Changing a nanobody against a bacterial Roadblock/LC7 domain-containing protein

Target sequence: MKLHPEAEAFCREKLGGLIDRCEGAYGAILSTIDGNELTAATQRELPTSRIAAMSSSLVALGETMAREARQQACKFVIVENSDGYAVTMRITPRLVLTSFAGKQANLGMLLSSSRATADVIASSVKTS

Starting nanobody sequence: QVQLVESGGSLVQPGGSLRLSCAASGRTSRIYAIGWFRQAPGKEREFVAAIRWRDGSTNYADSAKGRFTLSRDNTKNTVYLQMNSLKPDDTAVYYCAAMKLKRETYPAENFDYWGQGTQVTVSS

Structure prediction before any mutation:
């Protein structure tokens, strides 16, 4: 699956906005649930194609865990690391958003900014 | 959000050397790369060189290779363009620019913040 050039540019702009609004954020990747990278905005060198594949697996496991625990929908998968955070989420039946921020970032802000960005992108994909 | 100030532009003789400085301030953690561009009278702005902020990797236009060296002072938010073997064709206003997000190429439209420019004149 690939985005039309206009849709890709729009999505990349919105990912850039996430990074700009969220202090400490340095990367955001839009990908398919099958693990294929669609577009990315980064301030650091990141292996975005490999991360897209990993994000697909994280979402699948998070959704399975939520279902098995009877917690309904999986909203976020959060990986807190020594030097930062990774947050991944399904934003439509086919699309995944993954964002990265440094350890100094506010996790709540990262989560809320990621969800806001996801909602904007999900609206755009539906209409195109 | 990022301010860039160039300095070091001057009149020099052909074959001479000049060092330009670009001081960055503001939200410099938002910089992916710093580039130098130049614009000669009657010409479009052209890429000269770029340096990635975090790892110091450089990229040079063909016209700059072998003559110009781009470096960063790790203790300051300053980038230097050392220009050697200057030619009259190097006469231009030189601009420092900052790229916020990674892009694969260095056209001027990929840069988000720009300095005021510094004049370099190479004349006999």
């Amino acid at each position: 699956m690939k985005l039309h050039p206009e849709a890709e540019a729009f999505c990349r702009e919105k990912l850039g906005g996430l990074i700009d609004r969220c202090e400490g954020a340095y990367g955001a990747i839009l990908s398919t649930i099958d693990g294929n990278e669609l577009t990315a905005a980064t301030q650091r060198e990141l292996p975005t194609s490999r991360i897209a594949a990993m994000s697909s697996s994280l979402v699948a496991l998070g959704e399975t865990m939520a279902r098995e625990a009877r917690q309904q929908a999986c909203k976020f998968v959060i990986v807190e690391n020594s030097d930062g955070y990774a947050v991944t989420m399904r934003i439509t039946p086919r699309l995944v958003l993954t964002s990265f921020a440094g350890k100094q970032a506010n996790l709540g802000m990262l989560l809320s900014s990621s969800r806001a960005t996801a909602d904007v992108i999900a609206s755009s994909v539906k209409t195109s | 959000q990022v301010q860039l100030v160039e300095s070091g532009g001057s009149l020099v003789q052909p074959g001479g050397s000049l060092r330009l400085s670009c001081a960055a301030s503001g939200r410099t953690s938002r910089i992916y790369a710093i580039g130098w561009f130049r614009q000669a009278p009657g010409k479009e702005r052209e890429f000269v060189a770029a340096i990635r902020w975090r790892d110091g990797s450089t990229n040079y236009a063909d016209s700059a290779k072998g003559r110009f060296t781009l470096s960063r002072d790790n203790t300051k938010n300053t980038v230097y363009l050392q220009m050697n073997s200057l030619k009259p064709d190097d006469t231009a206003v030189y601009y420092c620019a900052a790229m916020k997000l990674k892009r694969e190429t260095y056209p001027a439209e990929n840069f988000d913040y720009w300095g005021q420019g510094t004049q370099v004149t190479v004349s006999s």

The target site comprises helix residues R12, G16, I19 and D20, strand residues A41 and T42, and loop residues C22 to A25 and Q43 to E45. Numbering runs sequentially along each chain and follows no antibody scheme. Nothing here is measured: all structures and outcomes are computed predictions.

1. What would you expect R30K and L101F together to do to the nanobody's binding strength? Prediction: Probably strengthen it. The starting design has no reliable placement on the target. In the mutant, K30 in CDR1 hydrogen-bonds to the backbone of target I19 and A25, and through its own backbone to target Q43. F101 in CDR3 rests against target G16, I19, A41 and Q43, a largely nonpolar patch that plausibly suits an aromatic ring. Neither change can be credited alone, and both carry forward.

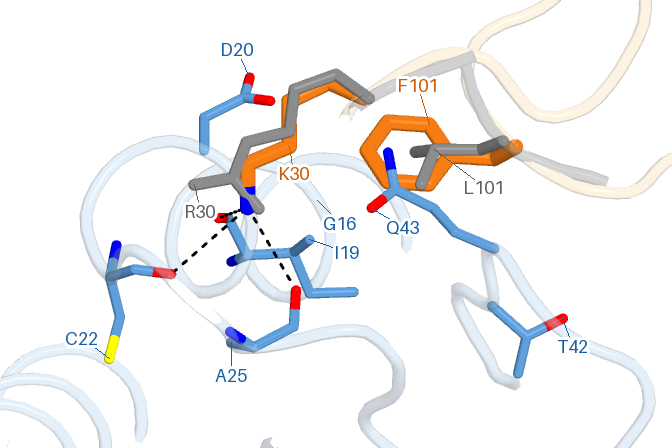
R30K and L101F near target G16, I19, A25 and Q43, with old side chains gray, new ones orange and target residues blue. In every panel, a dashed line is a polar contact in that particular model; some don't hold up in repeat predictions, and the text doesn't count them.

2. Is R54Y, in CDR2, expected to be affinity-enhancing, affinity-reducing or affinity-neutral? Prediction: Affinity-enhancing. Binder R54 lies against target R44, bringing two positive charges together. Tyrosine keeps that contact with a neutral ring, which probably relieves the repulsion. Y54 joins the running best.

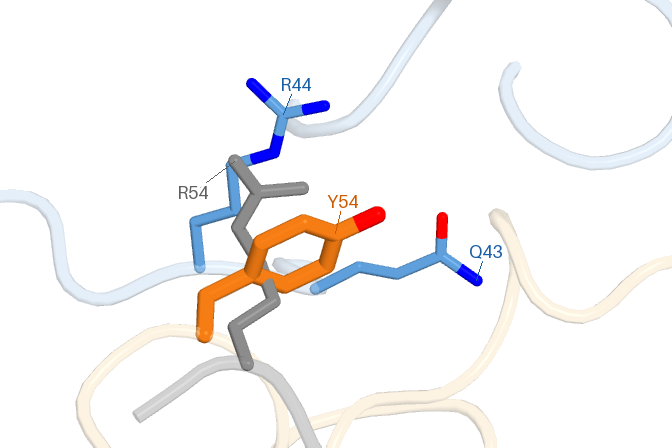
R54Y beside target Q43 and R44.

3. Weaker or stronger, as modelled: the binder with R27F and F101T? Prediction: Far weaker. The mutant cannot be placed reliably. Phenylalanine cannot reproduce the salt bridge from R27 in CDR1 to target E23, and threonine offers much less nonpolar surface than F101. Either loss could be responsible, and neither change is kept.

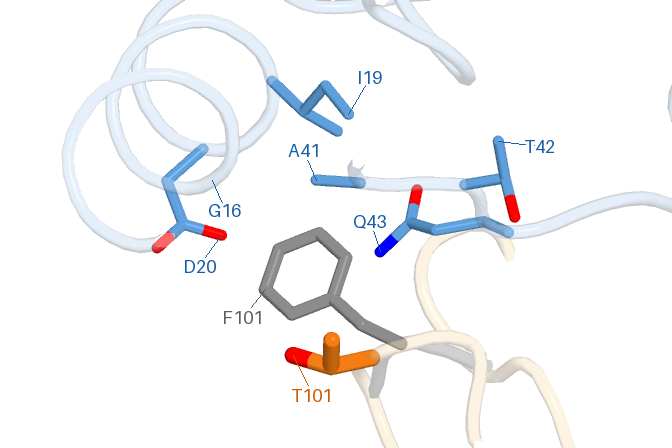
F101T laid onto the earlier design's pose, near target G16, I19, A41 and Q43.

4. If I introduce F101Y, does predicted binding go down? Prediction: Yes, it drops. Tyrosine still touches target G16 and I19 and adds hydrogen bonds to target D20 and the G16 backbone. However, the ring loses contact with target A41 and Q43, and binder K30 stops resting against Q43. The new bonds apparently do not repay the lost packing, so F101 stays.

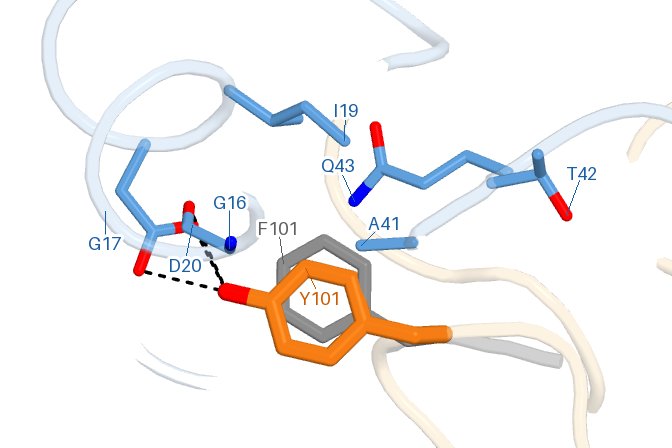
F101Y among target G16, I19, D20, A41 and Q43.

5. Is K102Y, in CDR3, expected to make this a weaker binder? Prediction: Yes, much weaker. K102 lies along target E45, forms a salt bridge with it, and pairs backbone to backbone with target T42. With tyrosine, no dependable complex emerges, suggesting that the positive charge matters here. K102 is retained.

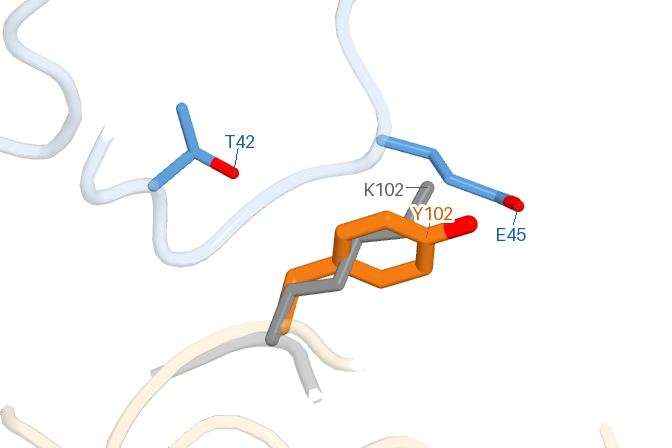
K102Y with target T42 and E45.

6. Does K100S give the target a stronger predicted partner than the running best? Prediction: No, a far weaker one. K100 in CDR3 forms a salt bridge with target D20, while its backbone hydrogen-bonds to target Q43. Serine is short and uncharged, which may explain why the mutant's placement becomes uncertain. The change is dropped.

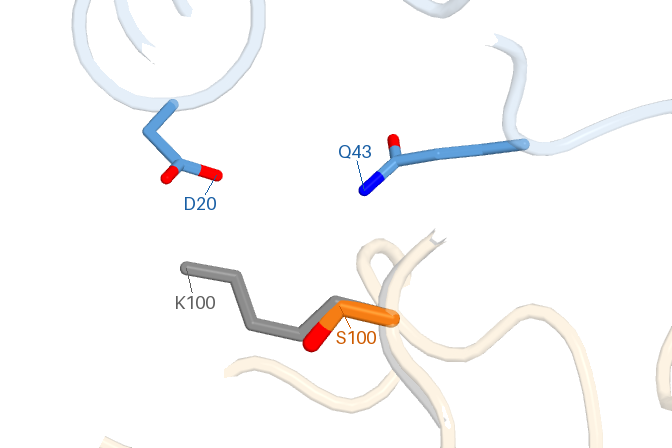
K100S with target D20 and Q43.

7. What would you expect K100L with F101L to do to binding, if anything? Prediction: Probably weaken it greatly. Leucine at 100 removes the charge facing target D20, and leucine at 101 restores the starting residue in place of the ring against target I19. No convincing arrangement remains. The two effects cannot be separated, and both changes are discarded.

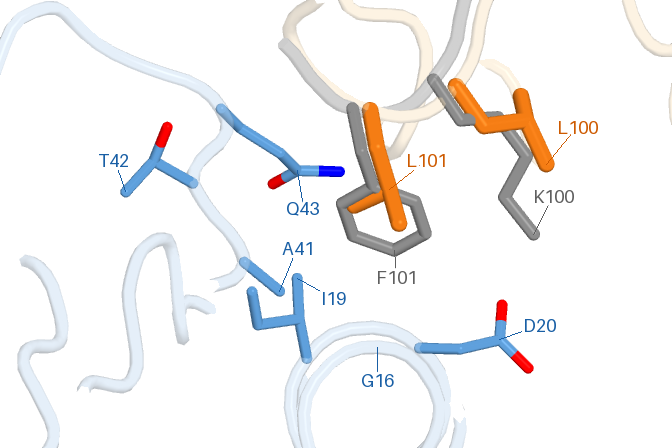
K100L and F101L near target G16, I19, D20 and Q43.

8. How would you categorise the expected effect of S29E with R52K: affinity-enhancing, reducing or neutral? Prediction: Strongly affinity-reducing. S29 in CDR1 only grazes target E23 and Q43, whereas R52 in CDR2 forms a salt bridge with target E45. The mutant has no trustworthy placement. Glutamate might repel target E23, or lysine might keep arginine's charge but miss its reach and geometry. The running best stands.

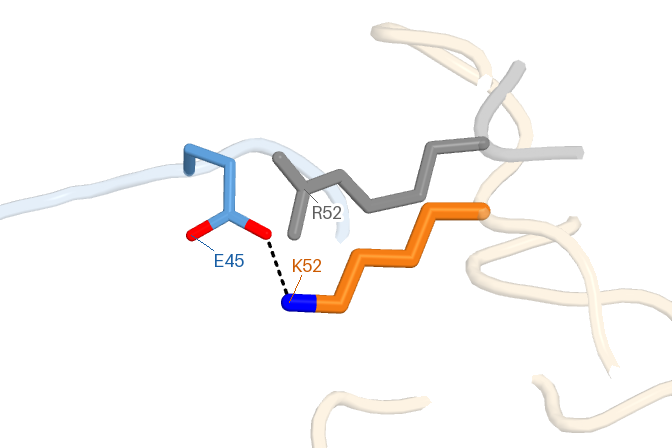
R52K beside target E45.

9. Weaker or stronger, as computed: the binder with P107A? Prediction: Stronger. Neither proline nor alanine at this CDR3 position makes lasting contact with the target, so local contacts do not explain the gain. Elsewhere, binder Y54 acquires a hydrogen bond to target R44. Removing proline's backbone restraint may let the loops settle differently. A107 carries forward.

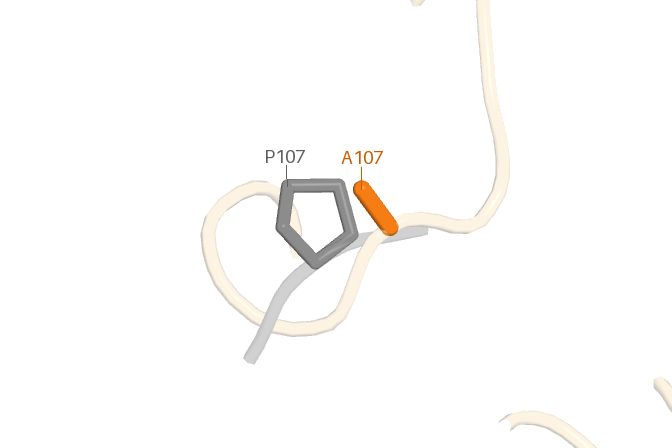
P107A, with no target residue near enough to be drawn.

10. If I introduce K100N, does modelled binding go down? Prediction: Yes, it drops sharply. Asparagine can form hydrogen bonds but cannot replace the salt bridge to target D20, and the complex becomes ill defined. Taken with the serine mutant, this suggests that polarity alone is insufficient. K100 stays.

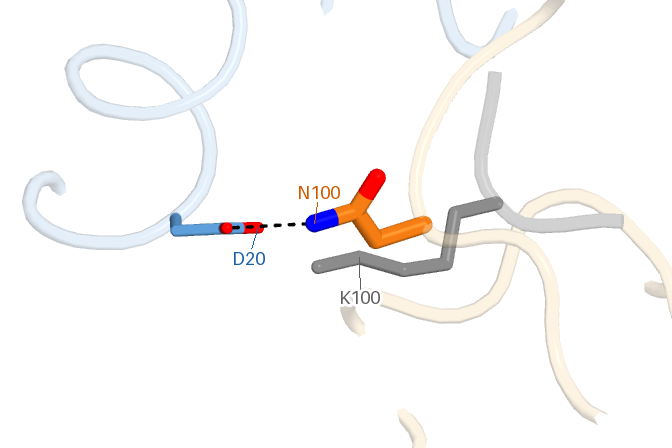
K100N beside target D20.

11. Are K30G and F101Y together expected to make this a weaker binder? Prediction: Yes, far weaker. In the running best, K30 hydrogen-bonds to the backbone of target I19, C22 and A25. Glycine has no side chain to reach them, and the mutant finds no reliable position. F101Y alone costs less in an earlier background, so losing K30 probably adds to the damage. Neither change is kept.

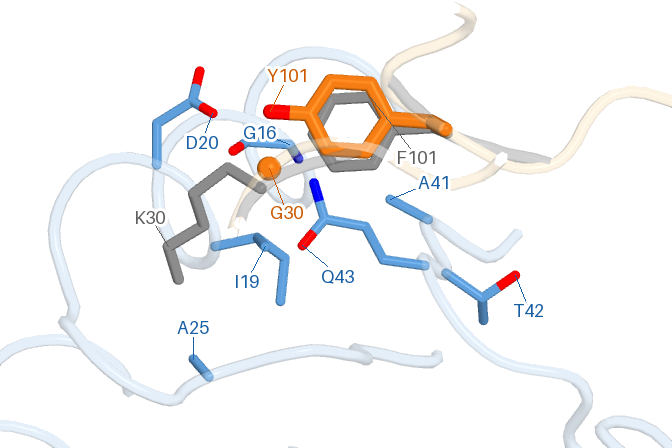
K30G and F101Y laid onto the earlier design's pose, near target G16, I19, A25 and Q43.

12. Does I31L with D55E give the target a stronger predicted partner than the running best? Prediction: Yes, a stronger partner. Position 31 in CDR1 only brushes target Q43, before and after. In CDR2, D55 hardly reaches target E45, but the longer E55 lies against target R44 and E45 and hydrogen-bonds to the E45 backbone. These contacts may outweigh the closeness of two negative charges, though no mutant isolates D55E. Both changes carry forward.

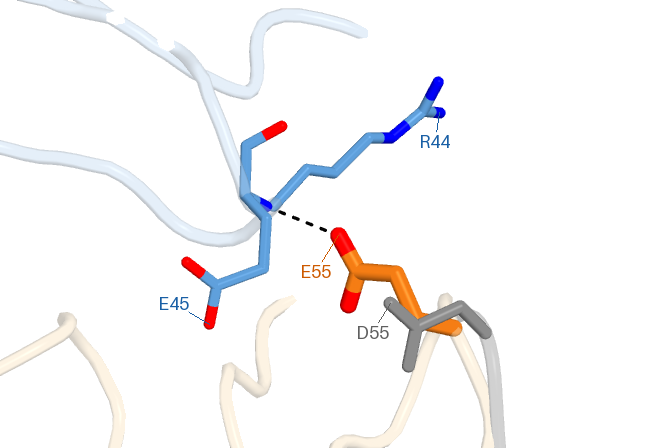
D55E beside target R44 and E45.

13. What would you expect K100N with F101S to do to binding strength? Prediction: Probably weaken it severely. The pair removes both the salt bridge to target D20 and the ring covering target G16, I19 and A41, leaving the binder's position unresolved. K100N is already very costly alone, so the share due to serine is unknown. Both changes are dropped.

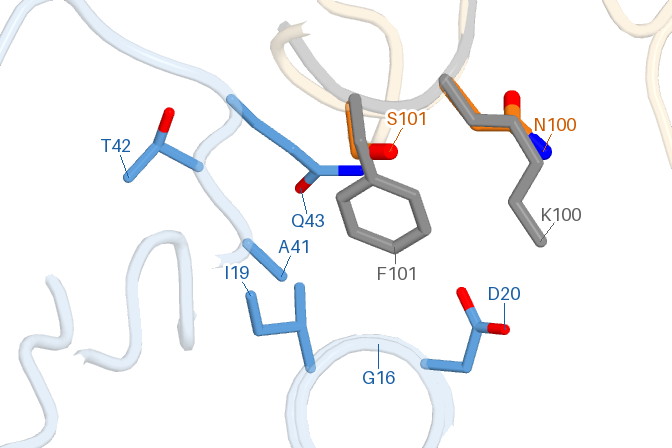
K100N and F101S near target G16, I19, D20 and A41.

14. Would you expect S29F with Y32S to enhance affinity, reduce it or leave it alone? Prediction: Reduce it greatly. Y32 in CDR1 sits against target Q43 and E45 and hydrogen-bonds to E45. Serine probably cannot span that distance, while phenylalanine at 29 might crowd the edge of the site near target E23. The mutant yields no credible complex to distinguish these explanations, and it is set aside.

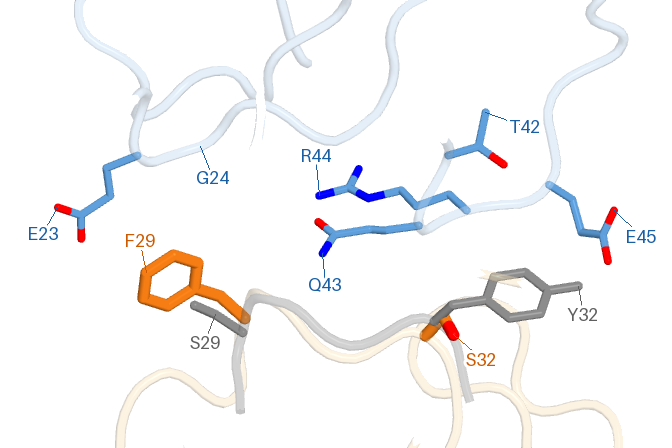
S29F and Y32S near target E23, Q43, R44 and E45.

15. Weaker or stronger, as modelled: K102Y in the running best, which now includes L31, E55 and A107? Prediction: Far weaker. This time the complex can be inspected. Y102 keeps the backbone hydrogen bond with target T42 but loses the packing and salt bridge with target E45. Binder Y32 also loses its hydrogen bond to E45, while gaining contact with target R44. Backbone pairing alone appears insufficient, so K102 remains.

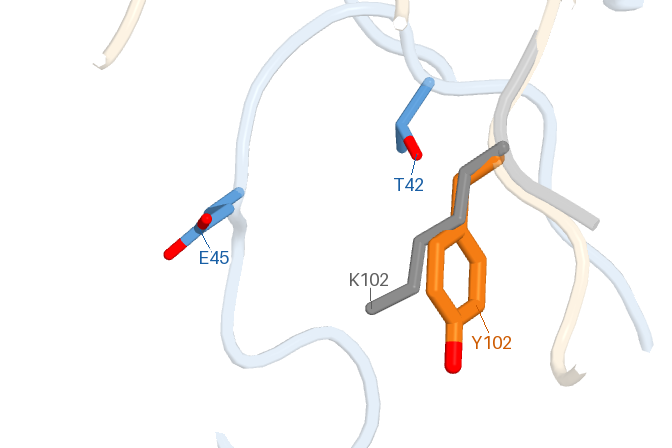
K102Y beside target T42 and E45.

16. If I introduce Y32H, does predicted binding go down? Prediction: Yes, it drops. Histidine stays against target Q43 and hydrogen-bonds to its backbone, but gives up tyrosine's packing and hydrogen bond with target E45. The smaller ring probably cannot serve both residues. Y32 is retained.

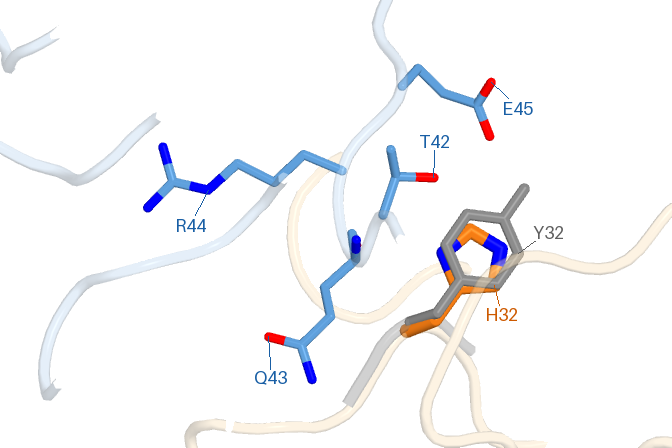
Y32H near target Q43, R44 and E45.

The best design overall is mutant 12, carrying R30K, I31L, R54Y, D55E, L101F and P107A. It is predicted to bind far better than the starting nanobody, although confidence in its modelled interface is only moderate.

Final sequence: QVQLVESGGSLVQPGGSLRLSCAASGRTSKLYAIGWFRQAPGKEREFVAAIRWYEGSTNYADSAKGRFTLSRDNTKNTVYLQMNSLKPDDTAVYYCAAMKFKRETYAAENFDYWGQGTQVTVSS

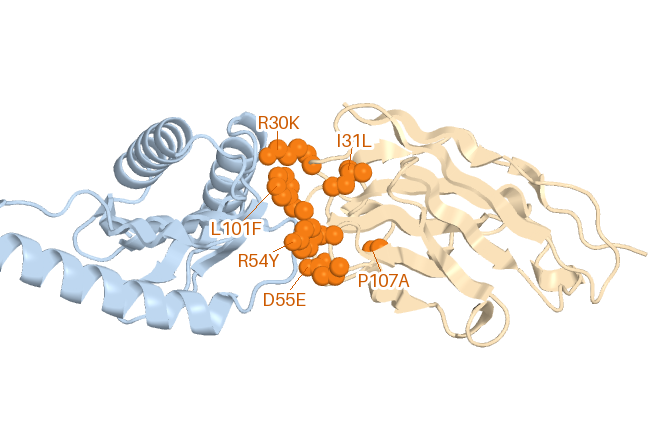
The whole final complex, with the target pale blue, the binder pale orange and side chains that differ from the start as orange spheres.

The predictions favor a binder that meets this target's acidic residues with long, positive side chains: K100 for target D20, and K102 for target E45. They favor phenylalanine at binder position 101 over target G16, I19, A41 and Q43, tyrosine at 32 spanning target Q43 and E45, and a neutral ring at 54 beside target R44. Support for K30 against the target backbone, R27 near target D20, and R52 and E55 near target E45 is less direct, because each is changed only alongside another residue. Away from the contacts, alanine is preferred to proline at 107.

The predictions argue against neutral replacements at binder positions 100 and 102, a positive charge at 54, and smaller side chains at 32 or 101. They also disfavor tyrosine at 101, where extra hydrogen bonds come at the expense of packing.